The starting design is a nanobody that sits against a threonine- and glycine-rich patch of strands and loops on its target, a DUF2190 family protein. All the structures and binding effects described here are computed, not measured.

Target: MAKNQRYTHNRHISLTAPAGGAVSGNPYKIGQYVGVAQTSAAAGEKFTLWLDGSYDLTVTGTLTEGQAVYITGANALTATATGNYPFGVANAAKGTGSGVVEVAPFGKITNTAAL

Starting nanobody: QVQLQESGGGLVQAGGSLRLSCAASGSIISISDGGWYRQAPGKQRELVAAIGSGGNKVYANSVKGRFTISRDNAANTVYLQMNSLKPEDTAVYYCNVLIILTGGYEAEYWGQGTQVTVSS

Computed backbone of the complex, before any changes:
Amino acid sequence: MAKNQRYTHNRHISLTAPAGGAVSGNPYKIGQYVGVAQTSAAAGEKFTLWLDGSYDLTVTGTLTEGQAVYITGANALTATATGNYPFGVANAAKGTGSGVVEVAPFGKITNTAAL
Amino acid sequence: QVQLQESGGGLVQAGGSLRLSCAASGSIISISDGGWYRQAPGKQRELVAAIGSGGNKVYANSVKGRFTISRDNAANTVYLQMNSLKPEDTAVYYCNVLIILTGGYEAEYWGQGTQVTVSS
């Protein structure tokens, strides 16, 4: 078991940037990984996605502290569950509309899009 | 084209109640979220209450327990029930809504403002 361990921690991972590329500081869903890009890359090139921690991110919609945040197919963050994928948790409340809030990504998700 | 109609403000004695309404009309699919902000003279606009698409509610600490936000999705309307009003609640109240437009785009709209005056 210990001899097959590659890394002690998996807090970040090198992944292939999606169509449109990756921009440092932006949220992404790559397969079942959700997190925040540490590096930028052109589409098809490797970038580093950070899977844990918390980040000041733009989210659309009203949030309470501890509320789930979702990510769209366009990698935009939203309070709206239906049709979107789990991304993380809001660490603070946010009022109406689009605005910055501290978000903690889940890192790895097992769920499909919410109904 | 979207219009917001705000109503329900006015003059009230301390301890009284008012109910603000904000109705959206025009080429809309729905309200995604909505709420009220207020601005007293010489002060910055501050959030009073917000309600999200899932019915989640956020209140300023100064109004918790006295104000209740709600929504009627069929009427595209957001309500603010203001009970136990105090003179410090005196301000212009602005409705703010995030609306899903015909065609699927979201856009933010502000009301024109409604005066609430609470006399002691």

Numbering runs sequentially along each chain, without an antibody scheme, and residues belong to the nanobody unless marked as the target's. Asp33 in CDR1 rests against target Gly61, Thr62 and Thr96, and hydrogen bonds to target Thr62 and the backbone of target Gly97. Framework Tyr37 and CDR3 Asn96 both hydrogen bond to target Thr96, while Asn56 in CDR2 bonds to target Gln67 and the backbone of target Thr62. Leu47, Ala50 and Val58 supply nonpolar packing.

Trial 1 changes isoleucine 31 to aspartate in CDR1 and glycine 104 to proline in CDR3. Neither original residue keeps a steady contact with the target. The variant is a far poorer predicted binder, so the starting design remains the reference, meaning the best design so far. The model cannot place the variant reliably. Proline may restrict the CDR3 backbone, but the two effects are not separated.

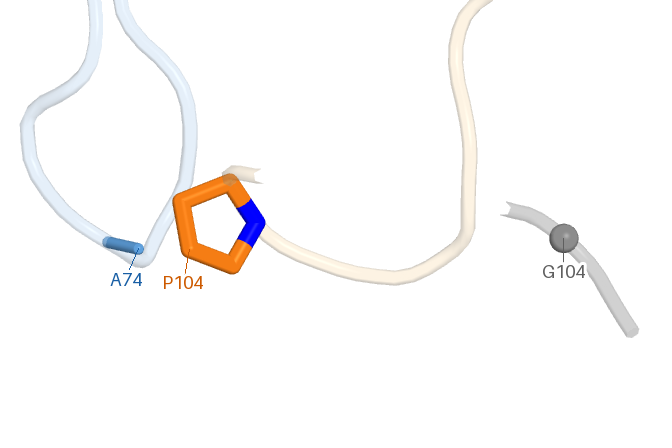
Glycine 104 to proline near target Ala74, overlaid on the earlier pose, with the old residue gray, the new one orange and the target blue. Each close-up shows one of several predicted models, with close polar atoms joined by dashes; the discussion ignores those that don't recur across predictions.

Trial 2 combines glycine 35 to asparagine in CDR1 with glycine 52 to proline in CDR2. These glycines graze target Thr96 and Thr62, respectively. The pair is predicted to impair binding severely and is dropped. No dependable binding mode emerges, perhaps because one or both sites lack room for a side chain.

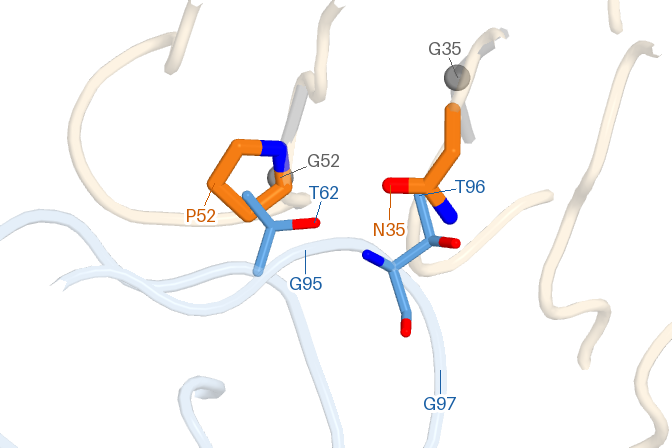
Glycine 35 to asparagine and glycine 52 to proline, overlaid on the earlier pose beside target Thr62, Gly95, Thr96 and Gly97.

Trial 3 takes glycine 34 to alanine, at a CDR1 position that just brushes target Thr96. Predicted affinity decreases, and glycine stays. The mutant's placement is uncertain, which suggests that even a methyl group can disturb the local fit or backbone shape.

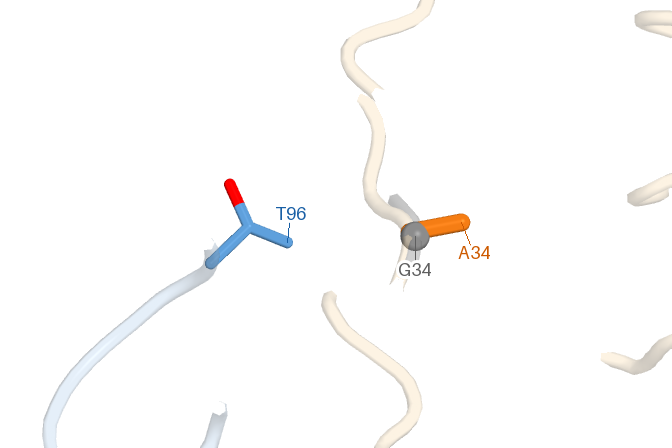
Glycine 34 to alanine beside target Thr96.

Trial 4 changes alanine 50 to leucine and asparagine 96 to lysine. Ala50 in CDR2 lies against target Thr62 and Gly95, and Asn96 hydrogen bonds to target Thr96. By the model, this variant is much less likely to bind, and it is set aside. It has no convincing docked position. Both replacements are larger, so crowding is plausible, as is loss of the asparagine's bond.

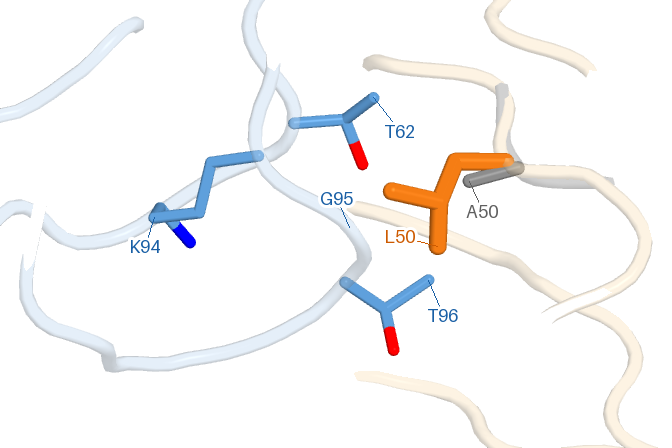
Alanine 50 to leucine, overlaid on the earlier pose with target Thr62, Lys94, Gly95 and Thr96.

Trial 5 turns leucine 98 to asparagine in CDR3, where the leucine only skims target Thr60. This is a better predicted binder and becomes the reference. Asn98 lightly touches target Thr96 and Gly97, without a new hydrogen bond to explain the gain. A small, neutral amide may suit this polar loop better than a branched hydrocarbon does.

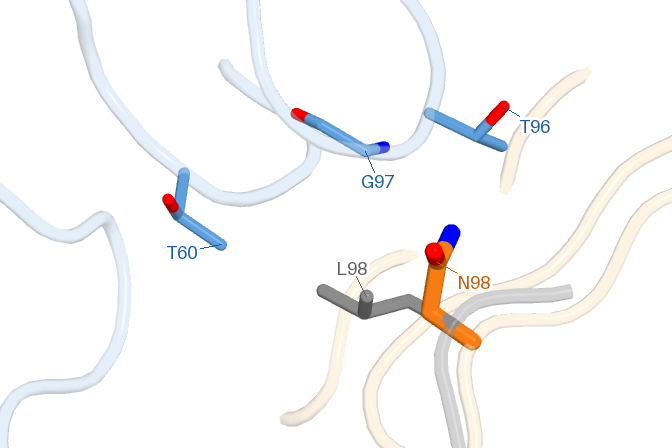
Leucine 98 to asparagine with target Thr60, Thr96 and Gly97.

Trial 6 pairs isoleucine 31 to aspartate with glutamate 106 to tyrosine. Ile31 has no lasting contact, and Glu106 in CDR3 grazes target Thr60. Together the mutations are predicted to boost binding, and both join Asn98 in the reference.

Asp31 hydrogen bonds to target Thr80, and Tyr106 spreads across target Thr60, Gly97 and Ser98. Nearby, Asn98 settles against target Gly97, Ile100 meets target Thr60, and the Gly104 backbone hydrogen bonds to that same threonine. Ala50 and Val58 lose their packing against target Thr62. A closer CDR3 fit probably outweighs those losses, though this trial cannot divide the credit between the mutations.

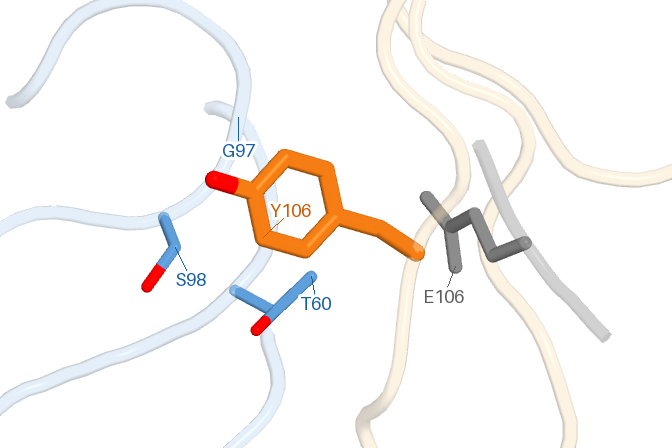
Glutamate 106 to tyrosine with target Thr60, Gly97 and Ser98.

Trial 7 changes tyrosine 106 to methionine, replacing the ring that covers target Thr60, Gly97 and Ser98. Predicted affinity is essentially unchanged, and the reference keeps tyrosine. Methionine covers the same residues, so a sizeable uncharged side chain seems sufficient, aromatic or not.

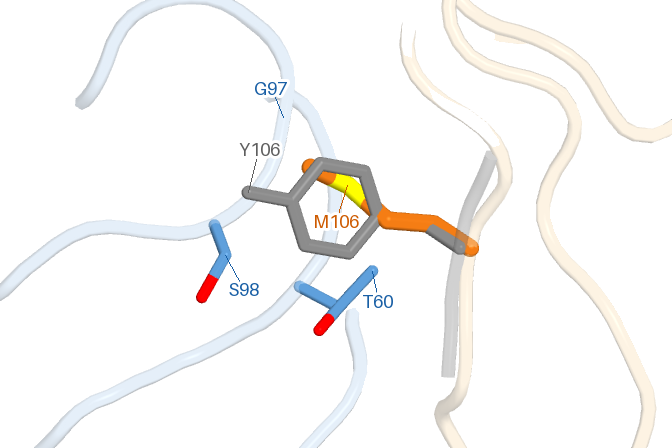
Tyrosine 106 to methionine with target Thr60, Gly97 and Ser98.

Trial 8 combines lysine 57 to isoleucine in CDR2 with asparagine 98 to leucine. Lys57 brushes target Thr64, and Asn98 rests on target Gly97. Predicted affinity decreases sharply, so neither mutation is kept. The new side chains make much the same contacts, but the bonds from Asp33 to target Gly97 and from Gly104 to target Thr60 disappear, and Ala50 leaves target Gly95. The cost appears to fall on the surrounding interface.

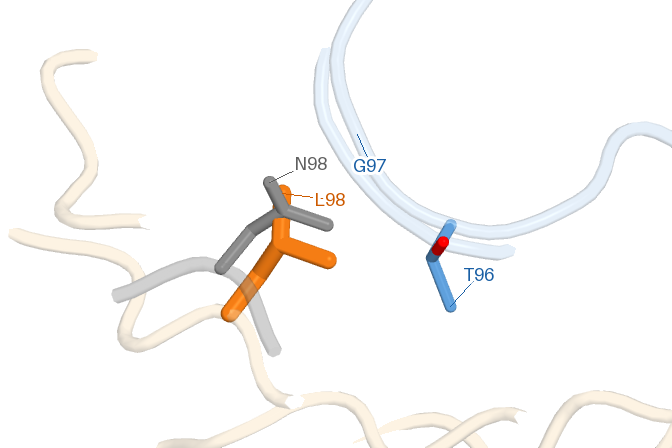
Asparagine 98 to leucine beside target Thr96 and Gly97.

Trial 9 joins asparagine 98 to leucine with tyrosine 105 to aspartate, both in CDR3. Asn98 contacts target Gly97, while Tyr105 only just reaches target Thr60. The result is a much poorer predicted binder, and the reference stands. With no trustworthy pose, contacts cannot explain the loss or assign it to either mutation.

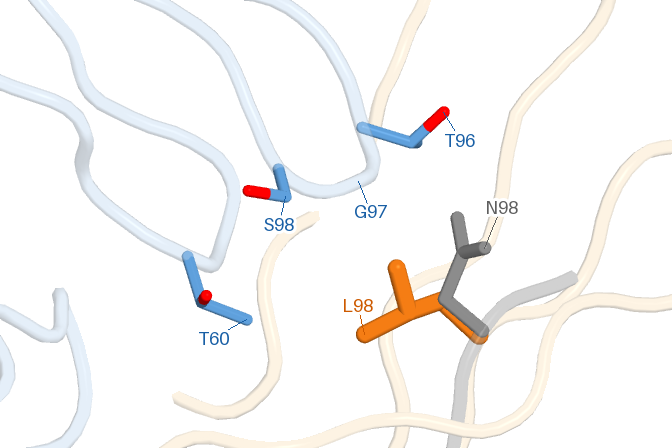
Asparagine 98 to leucine with target Thr60, Thr96, Gly97 and Ser98.

Trial 10 makes asparagine 98 to leucine alone, at the contact with target Gly97. It is predicted to diminish binding greatly, and Asn98 stays. Leucine still meets that glycine, and Asp33 and Val58 regain some packing. However, Tyr106 loses target Gly97, and the bonds from Asp33 to target Gly97 and from Gly104 to target Thr60 vanish again. Leucine probably keeps its neighbors from seating properly, which could be enough to account for trials 8 and 9.

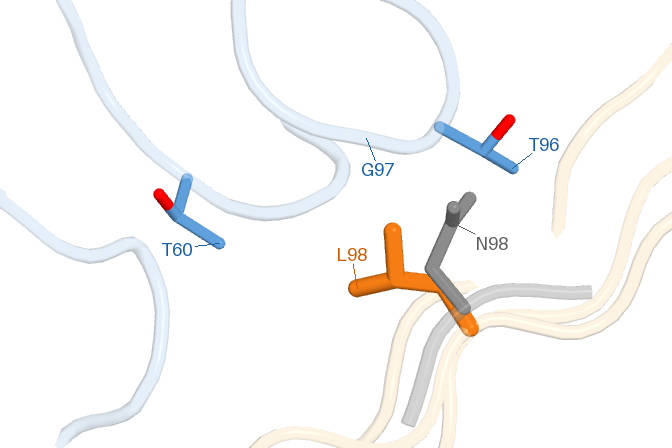
Asparagine 98 to leucine near target Thr60, Thr96 and Gly97.

Trial 11 changes glycine 34 to threonine and, in CDR2, isoleucine 51 to tryptophan. The originals lightly touch target Thr96 and Thr62, respectively. The model makes this variant less likely to bind, and it is dropped. Thr34 keeps the faint contact, while Trp51 has no steady partner. Packing increases around target Gly61 and Thr62, but Ala50 loses target Gly95 and Ile100 loses target Thr60. The added bulk may shift how the nanobody sits.

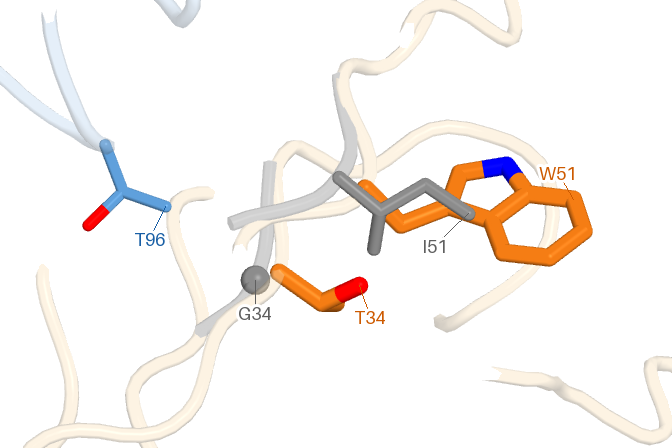
Glycine 34 to threonine and isoleucine 51 to tryptophan, with target Thr96.

Trial 12 pairs asparagine 98 to leucine with glycine 104 to proline. Asn98 lies against target Gly97, and the Gly104 backbone bonds to target Thr60. The combination is predicted to impair binding heavily, leaving the reference unchanged. No reliable complex is found. Since Leu98 is so costly alone, this says little about the proline.

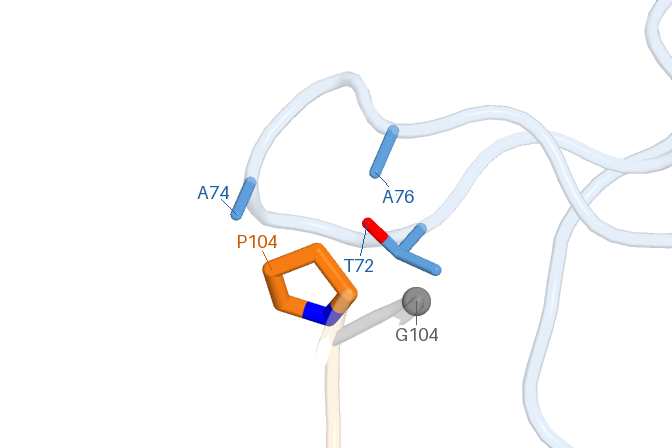
Glycine 104 to proline with target Thr72, Ala74 and Ala76.

Trial 13 takes glycine 35 to leucine, where the glycine skims target Thr96. Predicted affinity decreases steeply, and glycine is retained. As with the asparagine-containing variant in trial 2, the model cannot settle on a placement. That points to limited space at this position more than to polarity.

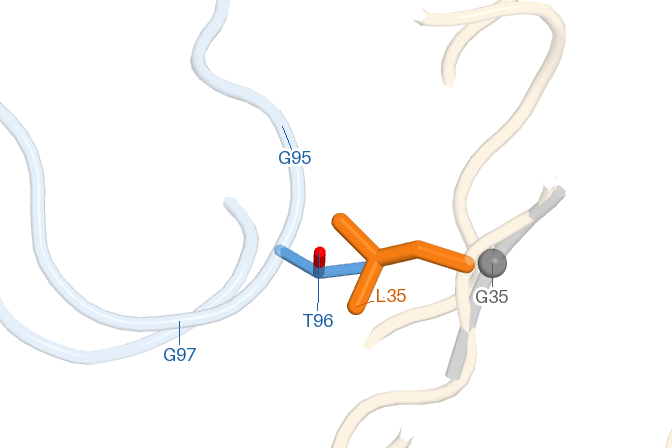
Glycine 35 to leucine, overlaid on the earlier pose beside target Gly95, Thr96 and Gly97.

Trial 14 combines glycine 52 to serine with glycine 104 to proline. Gly52 grazes target Thr62, and Gly104 makes its backbone bond to target Thr60. This far poorer predicted binder is not carried forward. Both contacts survive, Pro104 adds packing against target Ala76, and Asn98 gains a bond to target Thr96. Yet Asp33 loses its hold on target Thr96 and Gly97, and Ala50 loses target Gly95. Those losses seem to matter more, although neither mutation is isolated.

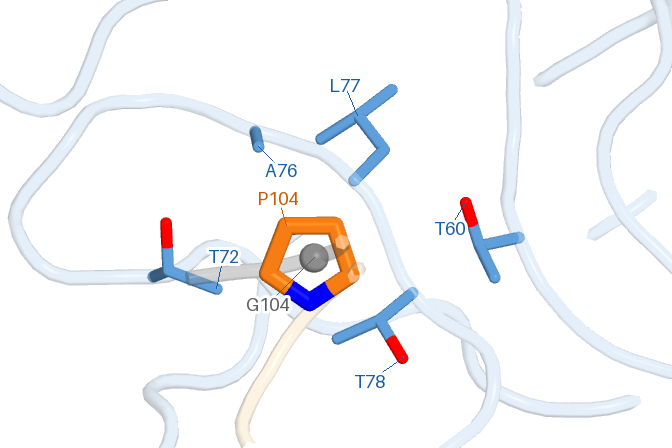
Glycine 104 to proline with target Thr60, Thr72, Ala76, Leu77 and Thr78.

Trial 15 returns tyrosine 106 to glutamate, at the site spanning target Thr60, Gly97 and Ser98. The mutation is predicted to diminish binding, so tyrosine stays. Glutamate reaches only target Thr60. Asp33 also loses its packing against target Thr62 and its bond to target Gly97, and Ala50 parts from target Gly95. Tyr106 therefore contributes in its own right, probably by covering a surface that methionine can also cover but a charged carboxylate suits poorly.

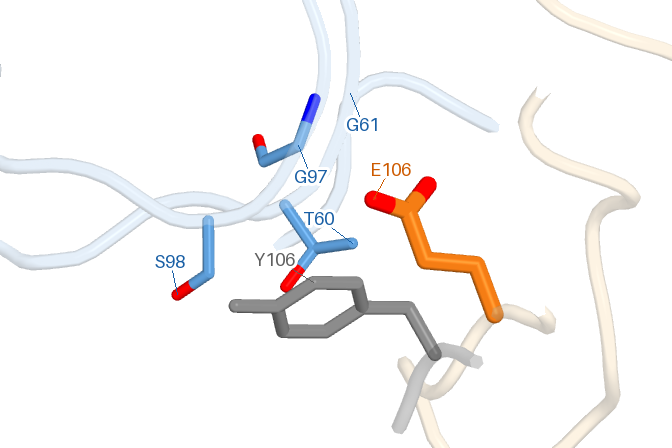
Tyrosine 106 to glutamate with target Thr60, Gly61, Gly97 and Ser98.

Trial 16 changes asparagine 98 to aspartate, where the amide rests on target Gly97. By the model, the variant is less likely to bind, and the reference holds. Asp98 hydrogen bonds to the backbone of target Gly97, but Asp33 loses its own bond there, along with its packing against target Thr62. Ala50 again loses target Gly95. The two carboxylates may repel each other or compete for the same backbone group.

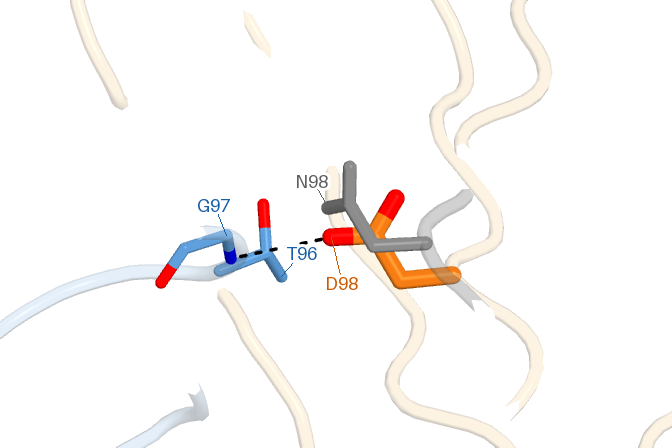
Asparagine 98 to aspartate beside target Thr96 and Gly97.

The best design overall comes from trial 6 and carries isoleucine 31 to aspartate, leucine 98 to asparagine and glutamate 106 to tyrosine. It is a far better predicted binder than the start, with moderate confidence in the modelled interface.

Final nanobody: QVQLQESGGGLVQAGGSLRLSCAASGSIISDSDGGWYRQAPGKQRELVAAIGSGGNKVYANSVKGRFTISRDNAANTVYLQMNSLKPEDTAVYYCNVNIILTGGYYAEYWGQGTQVTVSS

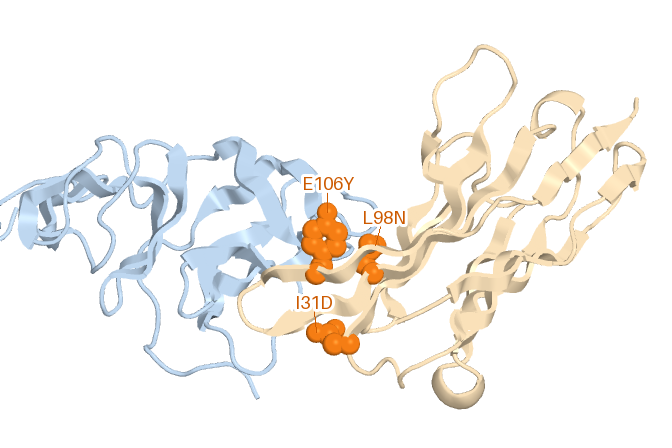
The whole final complex, with the target pale blue, the nanobody pale orange and the side chains that differ from the start as orange spheres.

Against this target, the predictions favor polar groups matched to its threonines and exposed backbone. Asp33 bridges target Thr62 and Gly97, Tyr37 and Asn96 bond to target Thr96, and Asn56 engages target Thr62 and Gln67. Asp31 reaches target Thr80, though its separate value is untested. Ala50, Val58 and Ile100 add nonpolar packing, and the Gly104 backbone bonds to target Thr60. The clearest preferences are a small, neutral amide at position 98 and a large, uncharged side chain such as tyrosine or methionine at 106.

The predictions disfavor leucine or aspartate at 98, glutamate at 106, and added bulk at Gly34 or Gly35. Replacing Gly52 or putting proline at 104 also looks risky, though that evidence comes only from paired mutations. Above all, they favor keeping Asp33 and Ala50 seated on the target's Gly95 to Gly97 loop, since new contacts elsewhere repeatedly fail to make up for loosening that grip.